The target was the phosphocarrier protein HPr from Desulfovibrionales.

Target sequence: MTEERAARAPQGTESAEGDQEYTADLALRVRNELGLHARPAGQLAKEAQKFMAQVWVLVDDRQADAKSVLDILSLAVGQGQRVRLKAHGPDAHDAVDHLSDLFHNLFGEAK

Starting minibinder sequence: SAEERRKRAFLAERISDLEELLKDPKHRKYAPDRVDAIRGDAEDLRTGDFSIAESKRILNKLFLKWHNIVLAVEALEAAEAENQ

The two are predicted to dock like this:
Amino acid sequence: MTEERAARAPQGTESAEGDQEYTADLALRVRNELGLHARPAGQLAKEAQKFMAQVWVLVDDRQADAKSVLDILSLAVGQGQRVRLKAHGPDAHDAVDHLSDLFHNLFGEAK
Amino acid sequence: SAEERRKRAFLAERISDLEELLKDPKHRKYAPDRVDAIRGDAEDLRTGDFSIAESKRILNKLFLKWHNIVLAVEALEAAEAENQ
Repeated sequence: MTEERAARAPQGTESAEGDQEYTADLALRVRNELGLHARPAGQLAKEAQKFMAQVWVLVDDRQADAKSVLDILSLAVGQGQRVRLKAHGPDAHDAVDHLSDLFHNLFGEAK
Repeated sequence: SAEERRKRAFLAERISDLEELLKDPKHRKYAPDRVDAIRGDAEDLRTGDFSIAESKRILNKLFLKWHNIVLAVEALEAAEAENQ
């Protein structure tokens, strides 16, 4: 029996009234010279944990929990690769907006 | 099972990655006790009888502890460069 506790990115269904949950989705490119190595993965996970929403990073057919350093590292994202940042929850839009700034600013790396 | 072996091999590789990252002399100079504590916990994961789920939770926390050291060292280096 496959593990059912694993989080998956939303299938496009949004929460009904009363919960005010949203789904946000944004395509991004990793510009860091070393890709999403341990340092930017740590920064992404730390910042993602500030949000109530579930957050995922998707590459091709694979997904990672953006709040988990190990999951992010498992994607082995290199320089120039395209990813999608998805969030689902009450602050999903804020999460995607804030976290996408990290990609834009190279996670605080010079290159 | 083959799936469990793959998951444990992945965890072992990530433990080795963390152990290598902990060798950075700047981080060891800044916080020797914190580096040693993370290294000890990583060794316990390698040799202990943790479940896969528990190993993942602990190892994620260790990477975040290491990341905090990285950020602290970078902040100190930035502050010293500004004063020079």

The structures and binding changes described here were predicted by computation, not observed in experiments.

## Glutamine in place of Glu74

Glu74, on the binder's fourth helix, formed a salt bridge with target Arg39. With glutamine there, the modelled complex seemed far more loosely bound than that of the parent sequence (the best design so far, initially the starting one). Gln74 still hydrogen-bonded to Arg39, which suggested that a neutral partner could not replace the attraction between opposite charges.

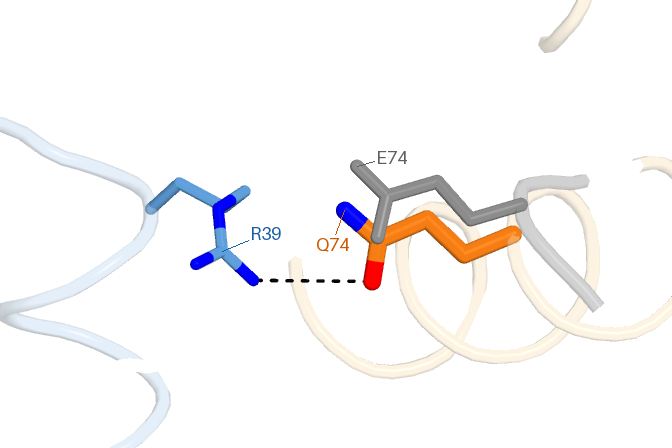
Glutamine (orange) in place of binder Glu74 (gray), with target Arg39 (blue). These views use one predicted model apiece and draw its polar contacts as dashes; the text goes by what most predictions agree on, which may be fewer bonds.

## Glutamine in place of Phe63, methionine in place of Glu74

Binder Phe63 lay against target Val69, Leu70 and Leu73, while Glu74 paired with Arg39. This variant's predicted affinity came out far behind the parent's. Neither new residue could be placed reliably. A nonpolar contact and a charge had both been removed, and either loss might have been responsible.

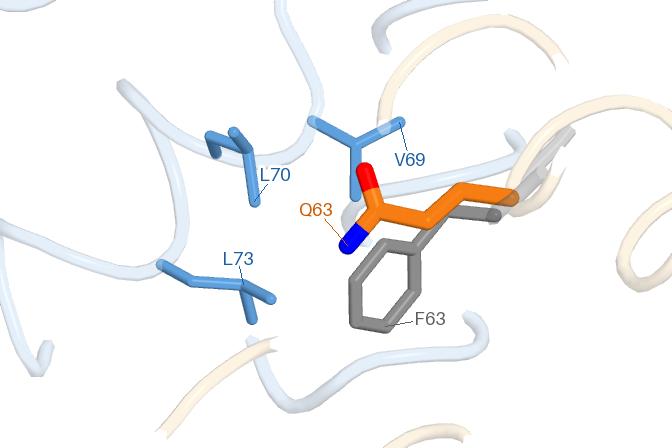
Glutamine in place of Phe63, overlaid on the parent's pose, with target Val69, Leu70 and Leu73.

## Isoleucine in place of Phe10, phenylalanine in place of Leu64

Phe10, on the binder's first helix, touched target Leu70 and Ser74; Leu64, on the fourth, touched Val69. Swapping in isoleucine and phenylalanine was predicted to leave a much weaker binder. The binding geometry became uncertain, and the two effects could not be separated.

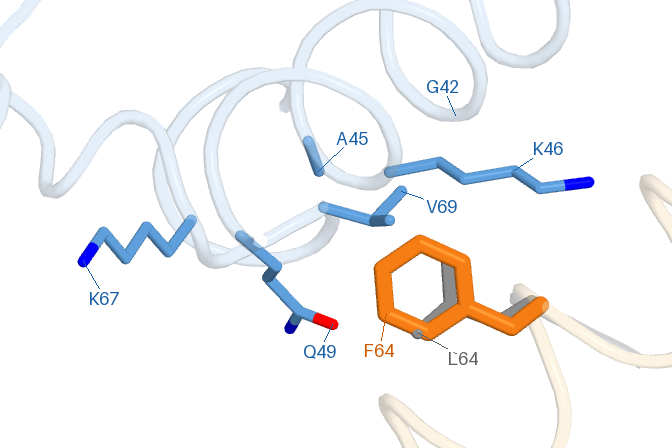
Phenylalanine in place of Leu64, with target residues including Lys46 and Val69.

## Phenylalanine in place of Val70

Binder Val70 rested against target Arg39. With phenylalanine there, the computed complex seemed much more loosely bound. No dependable placement emerged, perhaps because the ring was too bulky for the space beside the arginine.

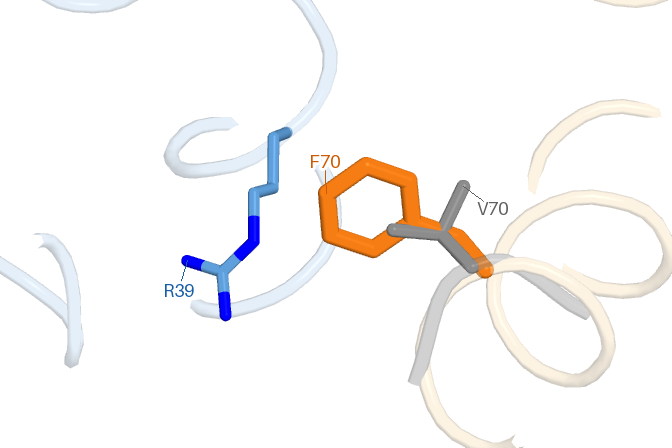
Phenylalanine in place of Val70, overlaid on the parent's pose, with target Arg39.

## Proline in place of Leu59

Binder Leu59 contacted target Leu70. The proline variant's expected affinity fell far behind the parent's, and its position on the target was unresolved. Proline lacks a backbone amide hydrogen and probably distorted the fourth helix, which carried most of the interface.

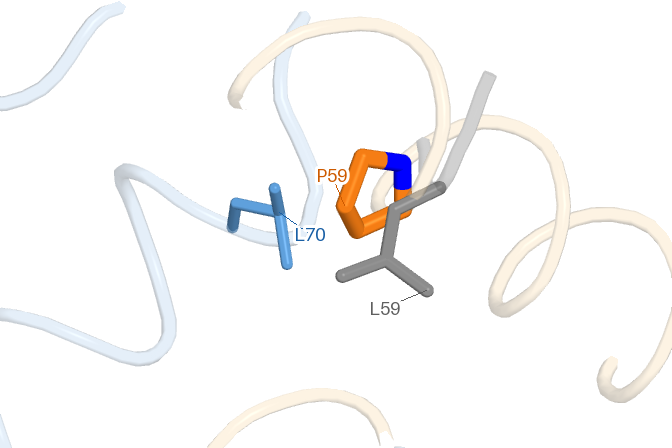
Proline in place of Leu59, overlaid on the parent's pose, with target Leu70.

## Glutamate in place of His67

Binder His67 touched target Arg39, Gly42 and Gln43, and hydrogen-bonded to the backbone of Arg39 and Gln43. Swapping in glutamate left a predicted binder about as good as the parent, which was retained. Glu67 lay against Gly42, Gln43 and Lys46 without those hydrogen bonds. Elsewhere, binder Asn60 gained contact with target Val69, while Phe63 lost Leu73. The gains and losses may have balanced.

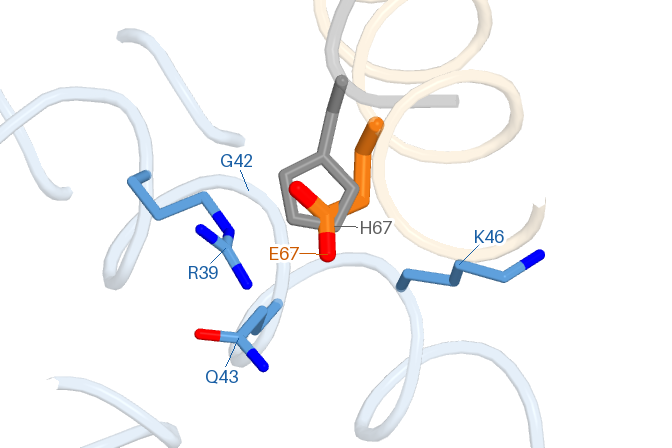
Glutamate in place of His67, with target Arg39, Gly42, Gln43 and Lys46.

## Arginine in place of Glu74

Binder Glu74 supplied the negative charge opposite target Arg39. With arginine instead, the modelled complex seemed far looser, and its arrangement was uncertain. Like the glutamine result, this pointed to a need for an acid, with repulsion a likely added penalty.

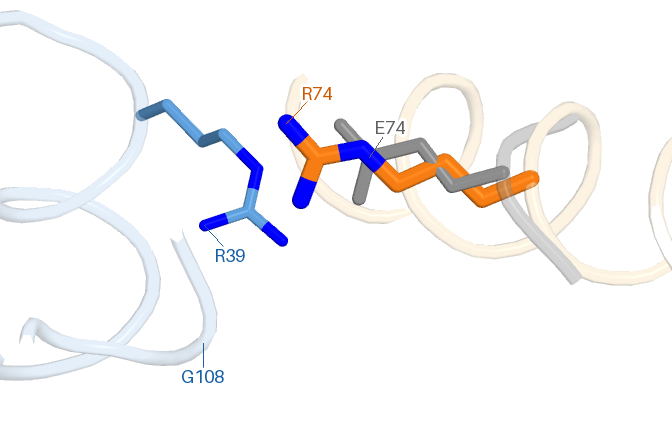
Arginine in place of Glu74, overlaid on the parent's pose, with target Arg39 and Gly108.

## Isoleucine in place of Phe63

The ring of binder Phe63 covered target Val69, Leu70 and Leu73. The isoleucine variant came out far behind in predicted affinity and could not be positioned with confidence. Nonpolar character alone apparently did not suffice; the patch may have needed the ring's breadth.

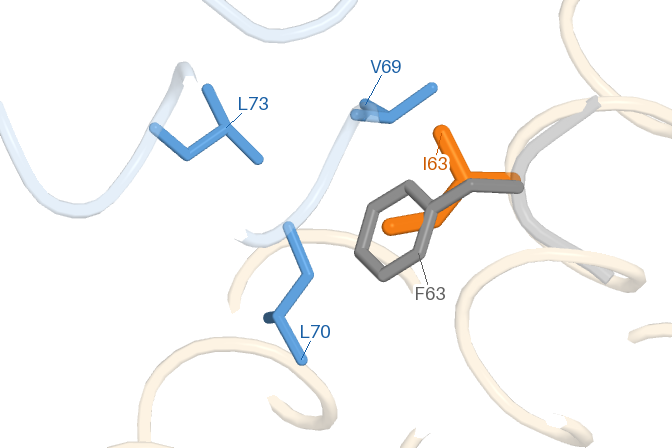
Isoleucine in place of Phe63, with target Val69, Leu70 and Leu73.

## Alanine in place of Leu21

Leu21, on the binder's first helix, only grazed target Ala38. Swapping in alanine gave what was expected to be a much weaker binder. Ala21 made no persistent contact with the target, but so small a loss did not explain the result. The leucine may have supported the binder's own fold.

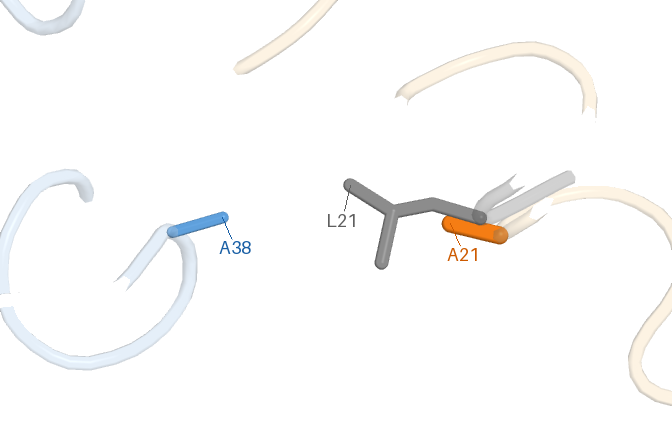
Alanine in place of Leu21, with target Ala38.

## Glutamine in place of Val70

Binder Val70 offered target Arg39 a small nonpolar surface. With glutamine there, the predicted complex seemed more loosely bound. Gln70 still touched Arg39, so the contacts gave no explanation. Taken with the phenylalanine result, this suggested a preference for a compact nonpolar side chain.

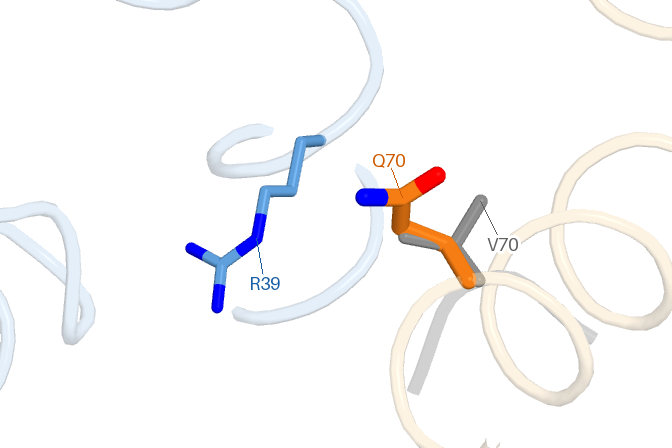
Glutamine in place of Val70, with target Arg39.

## Tryptophan in place of Phe10

Binder Phe10 met target Leu70 and Ser74. The tryptophan variant's computed affinity came out behind the parent's. Trp10 touched the same residues, leaving the cause unclear, although its larger ring may have fitted less comfortably.

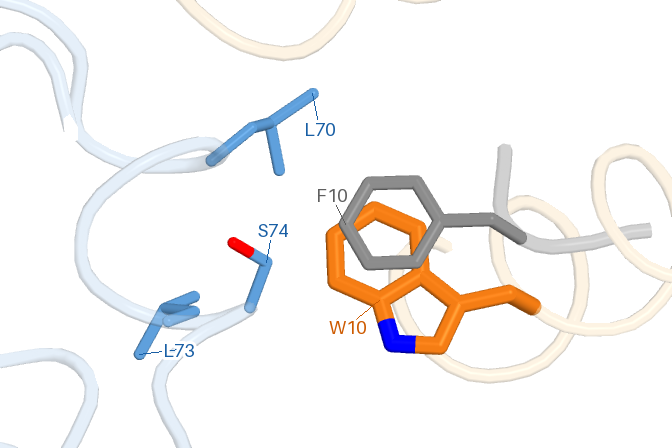
Tryptophan in place of Phe10, with target Leu70, Leu73 and Ser74.

## Methionine in place of Leu64

Binder Leu64 leaned on target Val69. Swapping in methionine produced a stronger predicted binder, which became the parent sequence. Met64 contacted target Lys46 instead. Its flexible, unbranched chain probably reached the lysine's hydrocarbon stem more easily than leucine could.

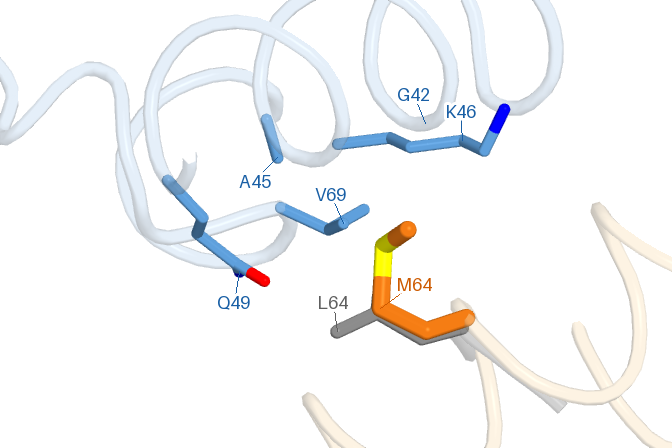
Methionine in place of Leu64, with target residues including Lys46 and Val69.

## Isoleucine in place of Phe63, glutamine in place of Trp66

Binder Phe63 spanned target Val69, Leu70 and Leu73, and Trp66 lay against Ala38 and Arg39. With both substitutions, the modelled complex seemed looser than that of the Met64 parent. Ile63 kept Val69 and Leu70 but missed Leu73, and Gln66 made no lasting contact. Binder Arg14 also lost Leu73, while Met64 gained Val69. Reduced aromatic coverage was a plausible cause, though Trp66's share was not isolated.

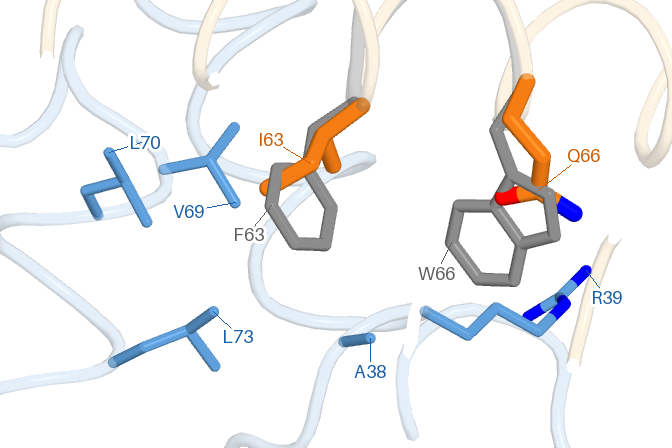
Isoleucine in place of Phe63 and glutamine in place of Trp66, with target Ala38, Arg39, Val69, Leu70 and Leu73.

## Tyrosine in place of Phe10, aspartate in place of His67

Binder Phe10 bordered target Leu70 and Ser74, and His67 lay along Arg39, Gly42 and Gln43. The variant's predicted affinity came out far behind the parent's, with no trustworthy geometry. Since glutamate had been tolerated at position 67, negative charge alone seemed an unlikely cause. Aspartate's shorter reach or tyrosine's hydroxyl could have mattered.

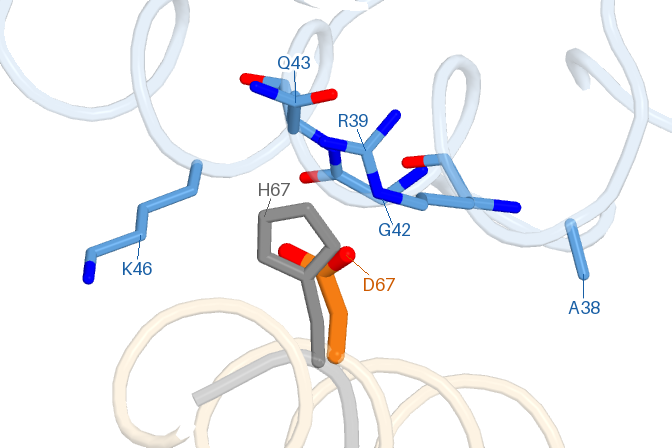
Aspartate in place of His67, with target residues including Arg39, Gly42, Gln43 and Lys46.

## Tyrosine in place of Asn60, lysine in place of Glu74

Binder Asn60 touched target Ser68 and Leu70 and hydrogen-bonded to Ser68 and the backbone of Val69 and Leu70; Glu74 paired with Arg39. Swapping in tyrosine and lysine was predicted to leave a far weaker binder. Neither residue had a reliable placement. Given the earlier results at position 74, charge reversal might have sufficed, so the tyrosine's effect remained unknown.

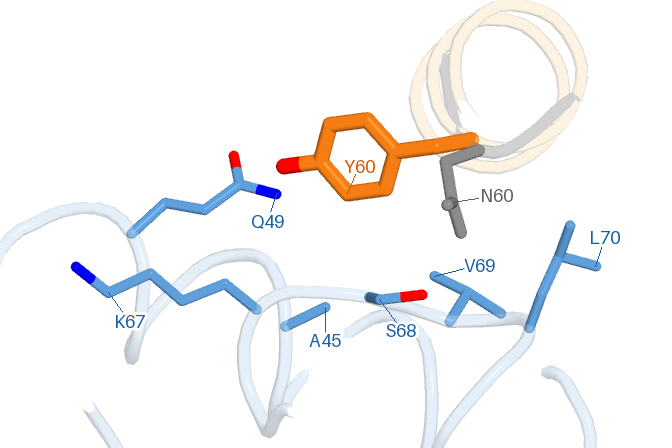
Tyrosine in place of Asn60, overlaid on the parent's pose, with target residues including Ser68, Val69 and Leu70.

## Tyrosine in place of His67

Binder His67 sat by target Gly42, hydrogen-bonded to the backbone of Arg39 and Gln43. With tyrosine there, the computed complex seemed more tightly bound, and this variant, retaining Met64, became the parent sequence. Tyr67 lay against Gly42, Gln43 and Lys46, and Met64 gained contact with target Ala45. Glutamate had reached the same residues without benefit, so the advantage probably came from a broad ring covering the helix surface that glycine left open.

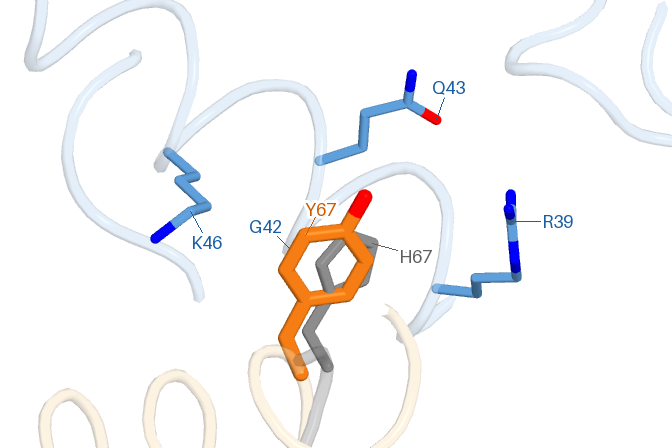
Tyrosine in place of His67, with target Arg39, Gly42, Gln43 and Lys46.

## Tyrosine in place of Lys56, aspartate in place of Asn60

In the parent, binder Lys56 touched target Leu70 and formed a salt bridge with Asp71, while Asn60 hydrogen-bonded to Ser68 and the backbone of Val69 and Leu70. The variant's predicted affinity came out ahead, and both substitutions were kept. Tyr56 still touched Leu70 and hydrogen-bonded to Asp71's side chain and backbone. Asp60 preserved the asparagine's contacts, and its charge may have suited the backbone amides at the start of the target helix. Neither substitution could be credited alone.

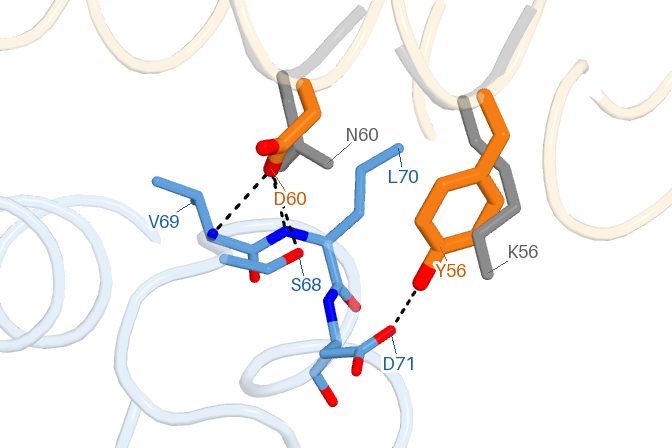
Tyrosine in place of Lys56 and aspartate in place of Asn60, with target Ser68, Val69, Leu70 and Asp71.

## What the predictions favored

The best design carried Tyr56, Asp60, Met64 and Tyr67. It was predicted to bind far better than the starting design, with a confidently modelled interface.

Final sequence: SAEERRKRAFLAERISDLEELLKDPKHRKYAPDRVDAIRGDAEDLRTGDFSIAESYRILDKLFMKWYNIVLAVEALEAAEAENQ

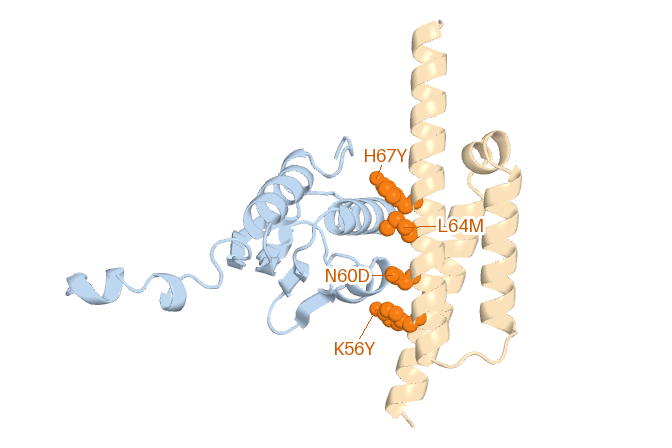
The final complex, with the target in pale blue, the binder in pale orange and the substituted side chains as orange spheres.

The predictions favored a fourth helix that combined nonpolar coverage with polar anchors. Binder Phe63, supported by Leu59 and Arg14, covered the target's Val69, Leu70 and Leu73 patch, with Phe10 alongside at Ser74. Nearby, a short hydrogen-bond acceptor at binder position 60 met target Ser68 and the adjoining backbone, and Tyr56 engaged Asp71.

Target Arg39 was best served by an acid at binder position 74 and a compact nonpolar residue at 70, with Trp66 beside them. The surface from target Gly42 to Lys46 favored tyrosine at binder position 67 and flexible methionine at 64; binder Asn68 and Leu71 also contacted Lys46 in the final model.

The predictions argued against neutralizing or reversing the charge of binder Glu74, shrinking Phe63 or Leu21, enlarging Val70 or Phe10, and placing proline within the binding helix.